The target is DDW77_12775, a UPF0102 family protein from Verrucomicrobiae. The site of interest combines several strands, the end of a helix and neighboring loops, with hydrophobic side chains lying among charged ones.

Target sequence: MSALNPFTGGSSLPDHLQRGQYGEKLARRFLQRRGLKYLTRNYASVRGEIDLLFRECQTLVFVEVRTRTGEQWQSPAASVDRAKKRRLMHAAKDYLQELEVVVPYHRFDIVEVILKRNRGLVTIRHIAGAFVSEILSPQGNH

The starting design is a helical minibinder of 66 residues: MTEIERIRRKGRRALDLAGLSDDPELYRKAAALYRRIMATDDPAEAAAILEEFRDLLRRHPGIQFK

Co-folded model of the target and the binder:
């Protein structure tokens, strides 16, 4: 009986994927403590994926989580390349179509989780409204 | 994607929509319906539950369907 080992099902992943999943859990807890309401995670469509989705008041919040090692954090946070932004925006459009309702406001946030090599937390940076979608709904982004 | 997977995906979005409404009682009812969809492998049964779920959301005054 392996019910006493909480890591049995999750430890077969490569180390970089385990760090990513851990970083995502830390990001989720961080945002929940800041008052955002968790909706879902790991949305995927043929056009892209979204790591975490939250609600803040009446705003739907699409979150990209980046997990980095502290030795490599010297560049400014929120550096997400153009192709990644487009995939996230296309996935967000697909998600909104699947909801089948009018969502009055949305935004894109980045959460950067910086870990030590031993997976100790160094810091979490939250960039709310990190970028604006020209594809989805420009009138909500003033 | 199989029929049951398609229905379950629609159920997940419906649950997300209930979460957007900021109504804990609606969310509780929605979560119960979602669990029923996930508990069956029969697409016809899952589809019937999904329609009940959509009726719940349509009756909620804070939700504006397209």
């Amino acid at each position: 009986m392996s019910a006493l080992n909480p890591f049995t099902g999750g430890s077969s992943l490569p180390d970089h994927l385990q760090r990513g999943q851990y970083g995502e859990k830390l990001a989720r807890r961080f945002l929940q403590r800041r008052g955002l309401k968790y909706l879902t995670r790991n949305y995927a469509s043929v056009r892209g994926e979204i790591d975490l989705l939250f609600r803040e008041c009446q705003t739907l919040v699409f979150v990209e989580v980046r997990t980095r090692t502290g030795e490599q954090w010297q560049s400014p946070a929120a550096s997400v390349d153009r192709a990644k932004k487009r995939r996230l925006m296309h996935a967000a459009k697909d998600y909104l179509q699947e909801l089948e309702v009018v969502v009055p406001y949305h935004r894109f946030d980045i959460v950067e989780v910086i870990l030590k090599r031993n997976r100790g937390l160094v810091t979490i940076r939250h960039i709310a409204g990190a970028f604006v979608s020209e594809i989805l709904s420009p009138q909500g982004n003033h | 994607m199989t029929e049951i997977e398609r229905i379950r995906r629609k159920g997940r979005r419906a649950l997300d929509l209930a979460g957007l409404s900021d109504d804990p009682e609606l969310y509780r009812k929605a979560a119960a319906l979602y669990r029923r969809i996930m508990a069956t492998d029969d697409p016809a049964e899952a589809a019937a539950i999904l329609e009940e779920f959509r009726d719940l959301l349509r009756r909620h005054p804070g939700i504006q369907f397209k």

Every structure and binding outcome here is a computed prediction, with no measured affinity behind it. Each mutant is made from the best design so far, called the reference, and compared with it.

What happens when the binder takes Tyr27Phe and Gln64Arg together? Tyr27, in helix 2, has no steady contact with the target. Gln64, in the C-terminal tail, makes a backbone-to-backbone hydrogen bond with target Val102.

Result: The pair is predicted to impair binding severely. The mutant cannot be placed reliably on the target, and this comparison alone cannot separate the two edits.

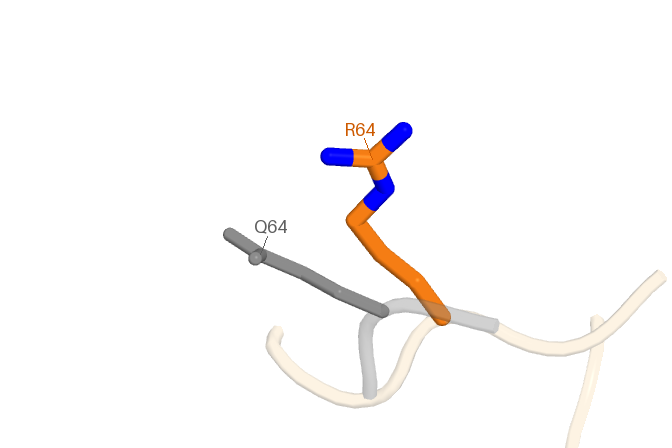
Gln64Arg overlaid on the reference pose, with the old side chain gray and the new one orange; target residues are blue in close-ups, though none is near enough to appear here. In every panel, a dashed line is a polar contact in that particular model; a bond that most other predictions lack is treated as absent in the text.

How does Phe65Met fare in the binder's tail? The ring of Phe65 rests against target Val101.

Result: Predicted binding is about the same, and the reference stays. Met65 only grazes target Glu100, which suggests that the ring's contact with the valine contributes little in this design.

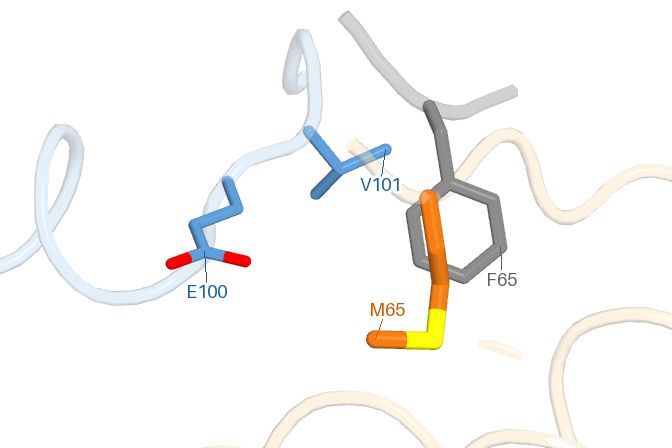
Phe65Met with target Glu100 and Val101.

What does Asp22Trp do in the loop after the binder's first helix? Asp22 lies against target Arg55 and forms a salt bridge with it.

Result: This edit is predicted to improve binding, and the mutant becomes the reference. Trp22 contacts target Arg55 and Cys57. Its broad ring may cover enough surface to make up for the salt bridge, since charge pairs exposed to water often contribute little.

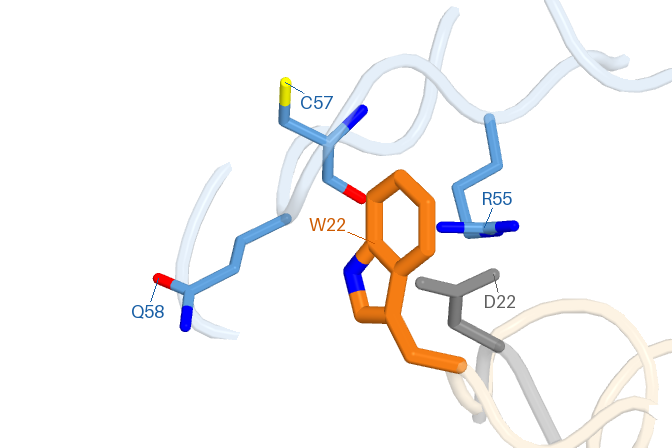
Asp22Trp with target Arg55, Cys57 and Gln58.

With Trp22 in place, what comes of Ser21Asp plus Gln64Tyr? The binder's loop residue Ser21 just brushes target Arg55, while Gln64 has its backbone bond to target Val102.

Result: Binding is predicted to be greatly impaired, and no dependable bound arrangement emerges. Without contacts to inspect, the loss could belong to either edit or both.

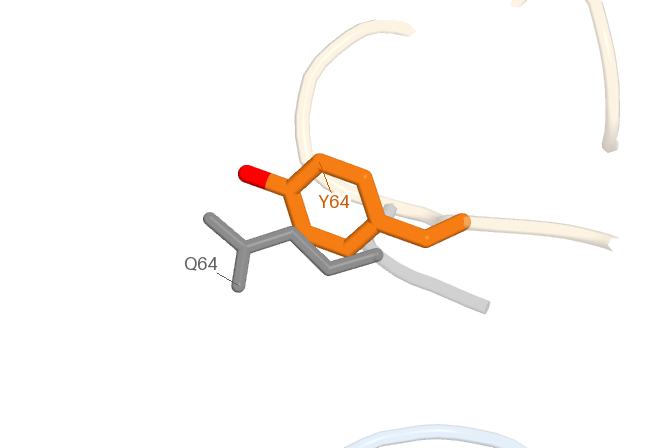
Gln64Tyr overlaid on the reference pose, with no target residue near enough to draw.

What if Leu20Phe puts a ring at the end of the binder's helix 1? Leu20 nestles against target Leu39, Arg55 and Leu60, all on strands.

Result: The edit is predicted to impair binding sharply. Phe20 keeps target Arg55 and Leu60, loses Leu39, and reaches Gln58, Thr59, Val103 and Pro104. The ring probably fits poorly where leucine sits and settles elsewhere, so touching more residues need not mean a better fit.

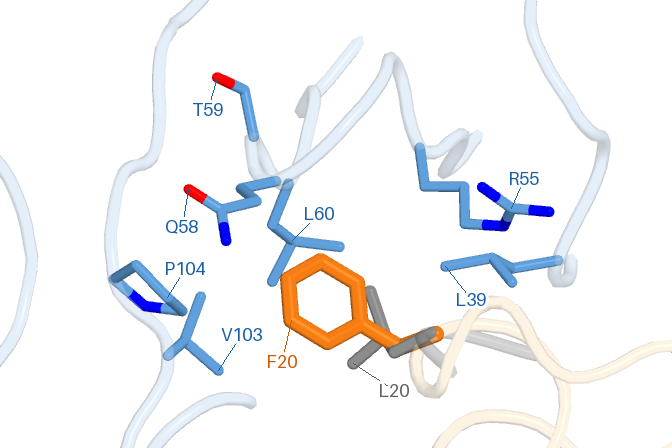
Leu20Phe with target Leu39, Arg55, Gln58, Thr59, Leu60, Val103 and Pro104.

Does Lys66Asn matter at the binder's last position? Lys66 pairs its backbone with that of target Glu100 and leans on both Glu100 and Val101.

Result: Binding is predicted to be essentially unchanged, so Lys66 stays. Asn66 preserves those contacts and adds hydrogen bonds to the backbone of target Val101 and Val102. These may simply replace bonds to water, for little net gain.

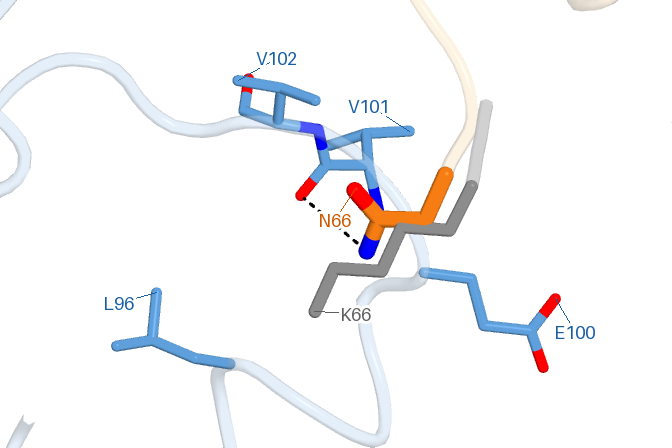
Lys66Asn with target Leu96, Glu100, Val101 and Val102.

What does Gln64Arg do on its own? The binder's Gln64 meets target Val102 through its backbone.

Result: The single edit is predicted to impair binding severely, leaving no reliable pose. It can therefore do this damage without Tyr27Phe. Arginine has the same backbone groups as glutamine, so the contacts do not explain why.

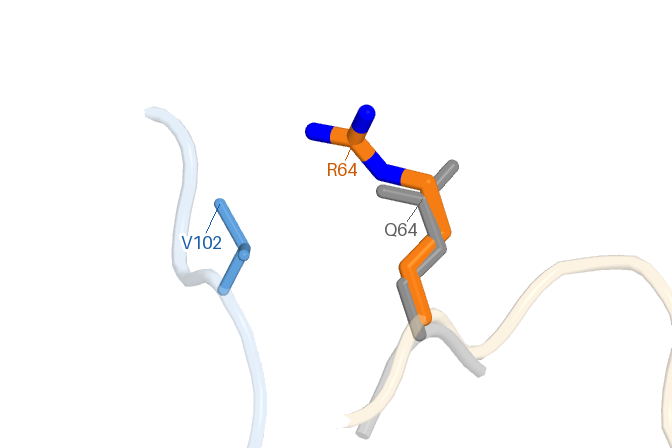
Gln64Arg with target Val102.

How does the binder's helix 1 respond to Arg13Val? Arg13 lies against target Tyr43, Tyr95 and Glu98, forming a salt bridge with the glutamate.

Result: A large impairment of binding is predicted. Val13 touches target Tyr95, Glu98 and Leu99 but loses Tyr43 and the salt bridge. Elsewhere, binder Arg9 picks up target Tyr43, binder Leu20 leaves target Leu39, and binder Ile63 replaces Lys66 against target Val101. Losing arginine's reach and charge appears to shift the wider interface.

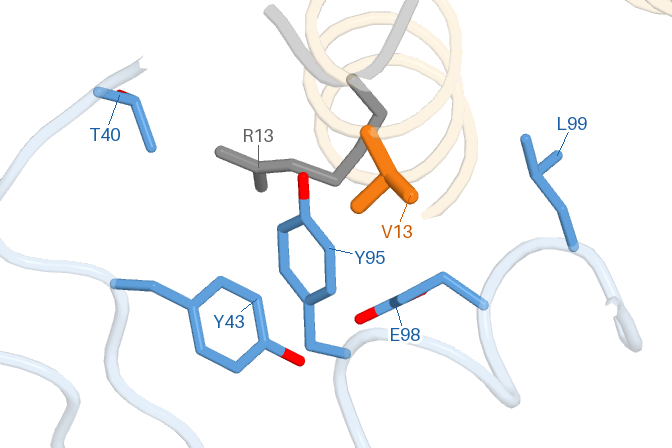
Arg13Val with target Thr40, Tyr43, Tyr95, Glu98 and Leu99.

What follows from combining Gly19Glu and Arg54Ile? The backbone of binder Gly19, in helix 1, hydrogen bonds to target Arg55. Binder Arg54, in helix 3, forms a salt bridge with target Glu100.

Result: Together they are predicted to impair binding greatly, and the binder's placement becomes uncertain. Crowding at position 19 and loss of the charge pair are both plausible causes, but this mutant isolates neither.

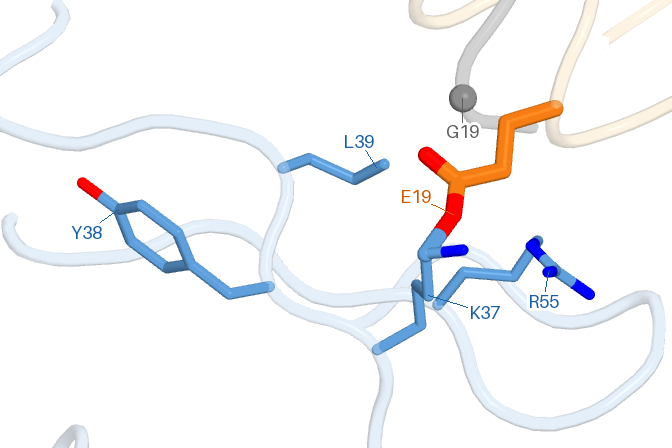
Gly19Glu with target Lys37, Tyr38, Leu39 and Arg55.

What is the effect of Asp16Leu, also in the binder's helix 1? Asp16 sits against target Thr40 and Tyr95 and hydrogen bonds to the tyrosine.

Result: Leucine is predicted to impair binding heavily, with no trustworthy model of the complex. Its side chain cannot accept a hydrogen bond, so it may leave the tyrosine's hydroxyl covered and without a partner.

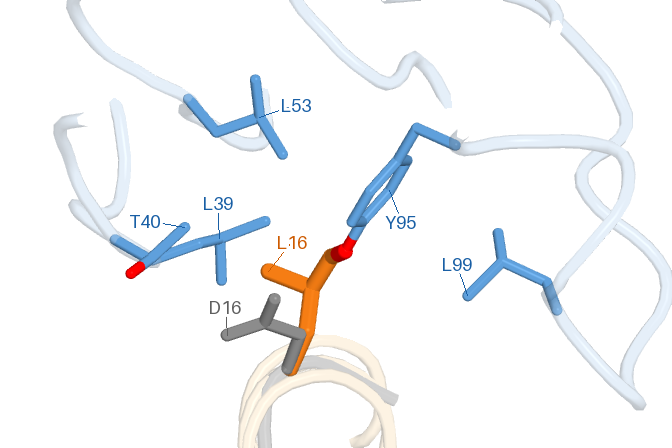
Asp16Leu with target Leu39, Thr40, Leu53, Tyr95 and Leu99.

What about Gly19Met alone? Binder Gly19 has no side chain and engages target Arg55 through a backbone hydrogen bond.

Result: This mutant is predicted to bind far less well. Met19 keeps the bond and touches target Leu39, but binder Asp16 loses its packing against target Tyr95, and binder Leu20 loses target Leu60. Glycine probably allows a close approach of the helix that a long side chain obstructs, which would also fit the mutant containing Gly19Glu.

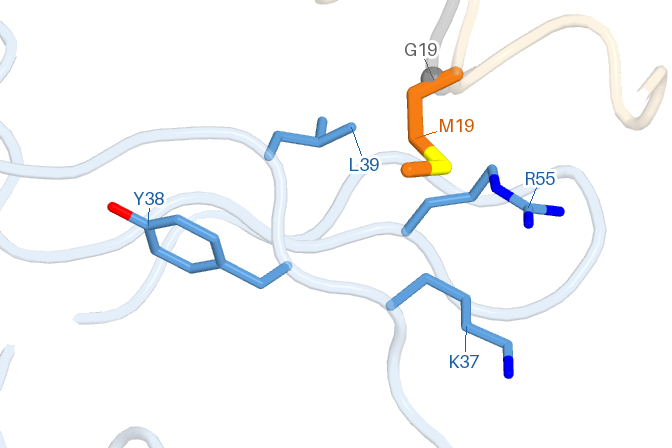
Gly19Met with target Lys37, Tyr38, Leu39 and Arg55.

What happens when Leu17Ala and Ala30Gly shrink two binder residues at once? Leu17, in helix 1, contacts target Val101, while Ala30, in helix 2, makes no lasting target contact.

Result: The pair is predicted to improve binding greatly, and both edits join Trp22 in the new reference. Ala17 still touches target Val101, and Gly30 stays off the interface. The binder's tail gains packing, with Ile63, Gln64 and Phe65 meeting target Val101, Val102 and Glu100, respectively. A smaller residue 17 may let the tail settle against this target loop, although neither edit is tested alone.

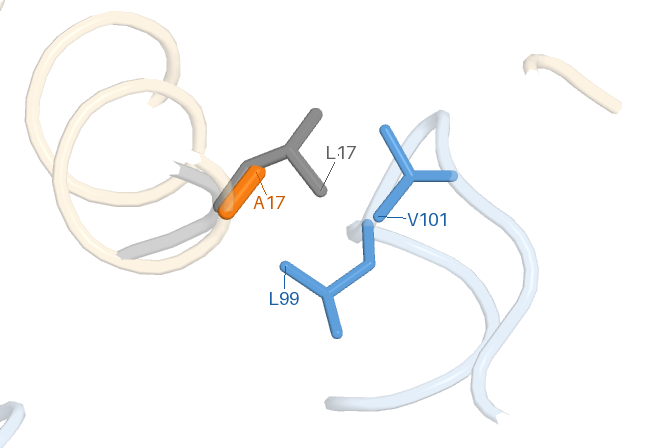
Leu17Ala with target Leu99 and Val101.

How does this reference take Trp22Asp together with Met38Leu? Binder Trp22 now rests only on target Cys57, and binder Met38, in helix 2, has no steady partner on the target.

Result: Predicted binding holds about level, so the reference is kept. Asp22 restores the salt bridge to target Arg55, and Leu38 remains out of contact. Tryptophan's earlier advantage may depend on its surroundings, including its former contact with that arginine, though Met38Leu clouds the comparison.

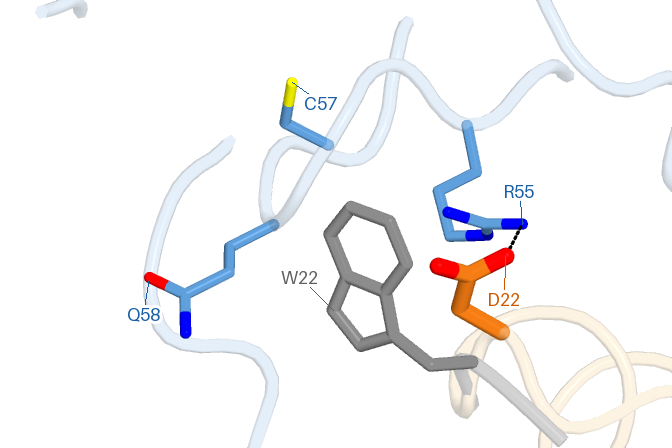
Trp22Asp with target Arg55, Cys57 and Gln58.

What does Arg13Lys, an exchange of positive side chains, do? Binder Arg13 still contacts target Tyr43 and Tyr95 and pairs with Glu98.

Result: Lysine is predicted to impair binding. It retains those contacts, including the salt bridge, and adds target Leu99, so no missing partner explains the drop. Arginine's flat guanidinium group may suit the tyrosines and glutamate better than lysine's compact amine.

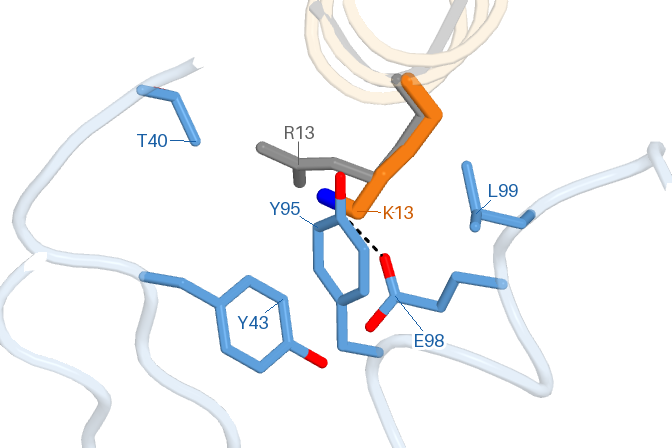
Arg13Lys with target Thr40, Tyr43, Tyr95, Glu98 and Leu99.

And Arg12Asn, next door in helix 1? Binder Arg12 donates a hydrogen bond to the backbone of target Leu39.

Result: Binding is predicted to be impaired. Asn12 loses that bond and only skims target Thr40. Asparagine can donate hydrogen bonds too, but it is probably too short to span this gap.

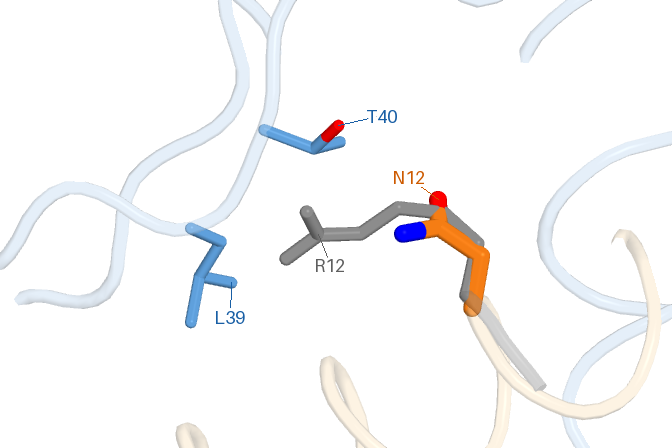
Arg12Asn with target Leu39 and Thr40.

How does an aromatic side chain compare in Arg13Tyr? The binder's arginine lies against target Tyr43 and Tyr95 while bridging to Glu98.

Result: Tyrosine is predicted to impair binding strongly. It touches the same target residues but forms no salt bridge, and binder Arg9 loses its own bridge to target Glu98. With large losses for valine and tyrosine and a lesser one for lysine, position 13 seems to need positive charge, preferably in arginine's shape.

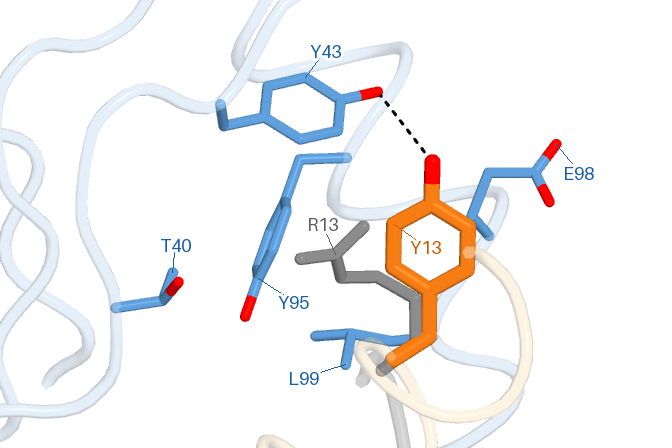
Arg13Tyr with target Thr40, Tyr43, Tyr95, Glu98 and Leu99.

What do Ser21Trp and Gln64Val do together? In this reference, binder Ser21 has no steady target contact, while Gln64 both rests on target Val102 and bonds to its backbone.

Result: The combination is predicted to impair binding. Trp21 reaches target Val101, and Val64 keeps both interactions with target Val102. These contacts offer no clear explanation, and the cost cannot be assigned to one edit.

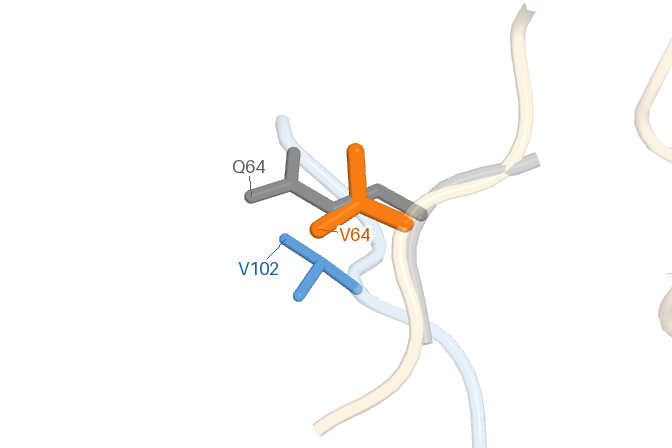
Gln64Val with target Val102.

What if the binder's helix 1 carries both Asp16Arg and Leu20Arg? Asp16 touches target Thr40 and hydrogen bonds to Tyr95, while Leu20 sits among target Leu39, Arg55 and Leu60.

Result: A severe impairment of binding is predicted, with no convincing docked position. Both sites receive long, positive side chains, and Arg20 might be repelled by target Arg55, but either edit could be responsible.

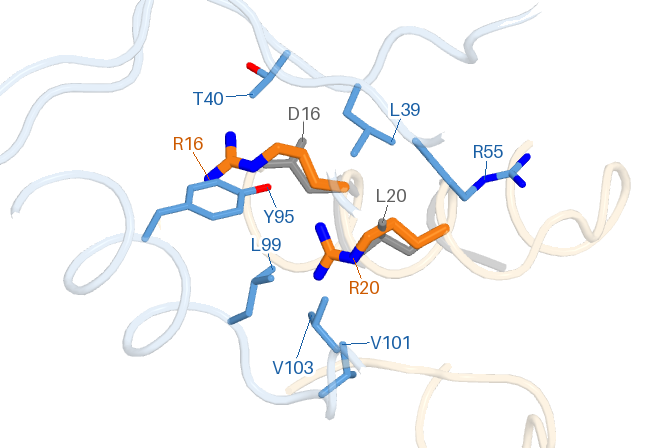
Leu20Arg and Asp16Arg overlaid on the reference pose, with target Leu39, Thr40, Arg55, Tyr95, Leu99, Val101 and Val103.

Does Leu26Phe make a difference in the binder's helix 2? Leu26 has no persistent contact with the target.

Result: The edit is predicted to leave binding much as it is, and it is not carried forward. Phe26 also stays clear of the target, which probably explains the lack of effect.

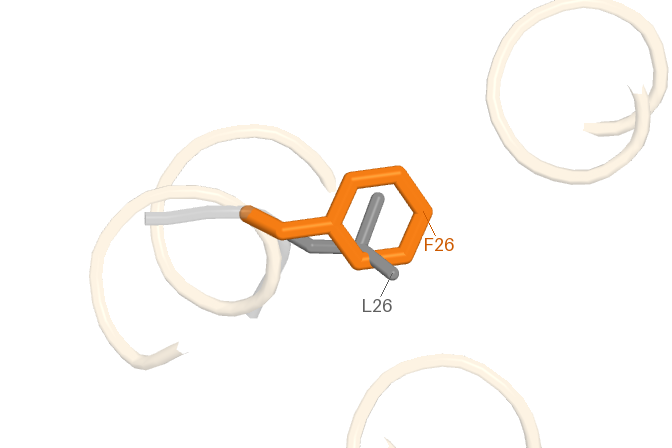
Leu26Phe, with no target residue close enough to draw.

The best design in the series carries Leu17Ala, Asp22Trp and Ala30Gly, and it is predicted to bind far better than the start, through a confidently modelled interface.

Final sequence: MTEIERIRRKGRRALDAAGLSWDPELYRKGAALYRRIMATDDPAEAAAILEEFRDLLRRHPGIQFK

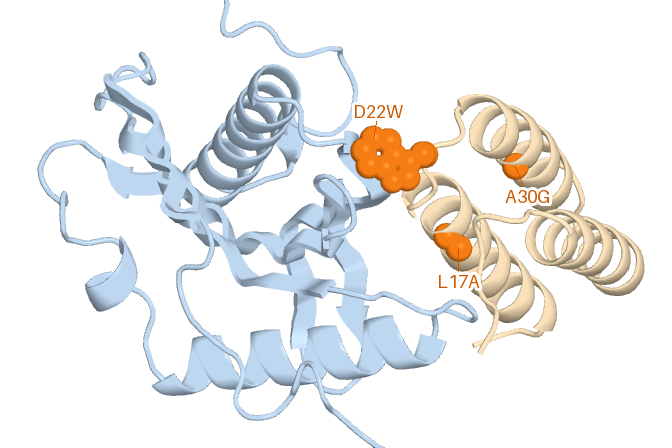
The whole final complex, with the target pale blue, the binder pale orange and the side chains that differ from the start as orange spheres.

For this target, the predictions favor a binder whose first helix carries the interface. Binder Arg9 and Arg13 pair with target Glu98, with Arg13 also lying against target Tyr43 and Tyr95. Binder position 12 favors a long hydrogen bond donor that reaches the backbone of target Leu39, and position 16 a short acceptor, aspartate, for target Tyr95. Glycine at binder position 19 and leucine at 20 appear to fit the helix closely against the target's strands.

The binder's tail supplies a second contact area, with Gln64 and Lys66 bonding backbone to backbone with target Val102 and Glu100, while binder Arg54 pairs with that glutamate. The tail packs more extensively when the binder has Ala17 and Gly30 together. There is some freedom at binder positions 26, 65 and 66, and at 22, where tryptophan's advantage seems to depend on context.

The predictions argue against replacing the binder's Arg13, putting a hydrophobic residue at 16, adding bulk at 19 or 20, or placing arginine at 64. At the center of this site, they favor side chains of matching size and polarity over ones that merely touch more of the target.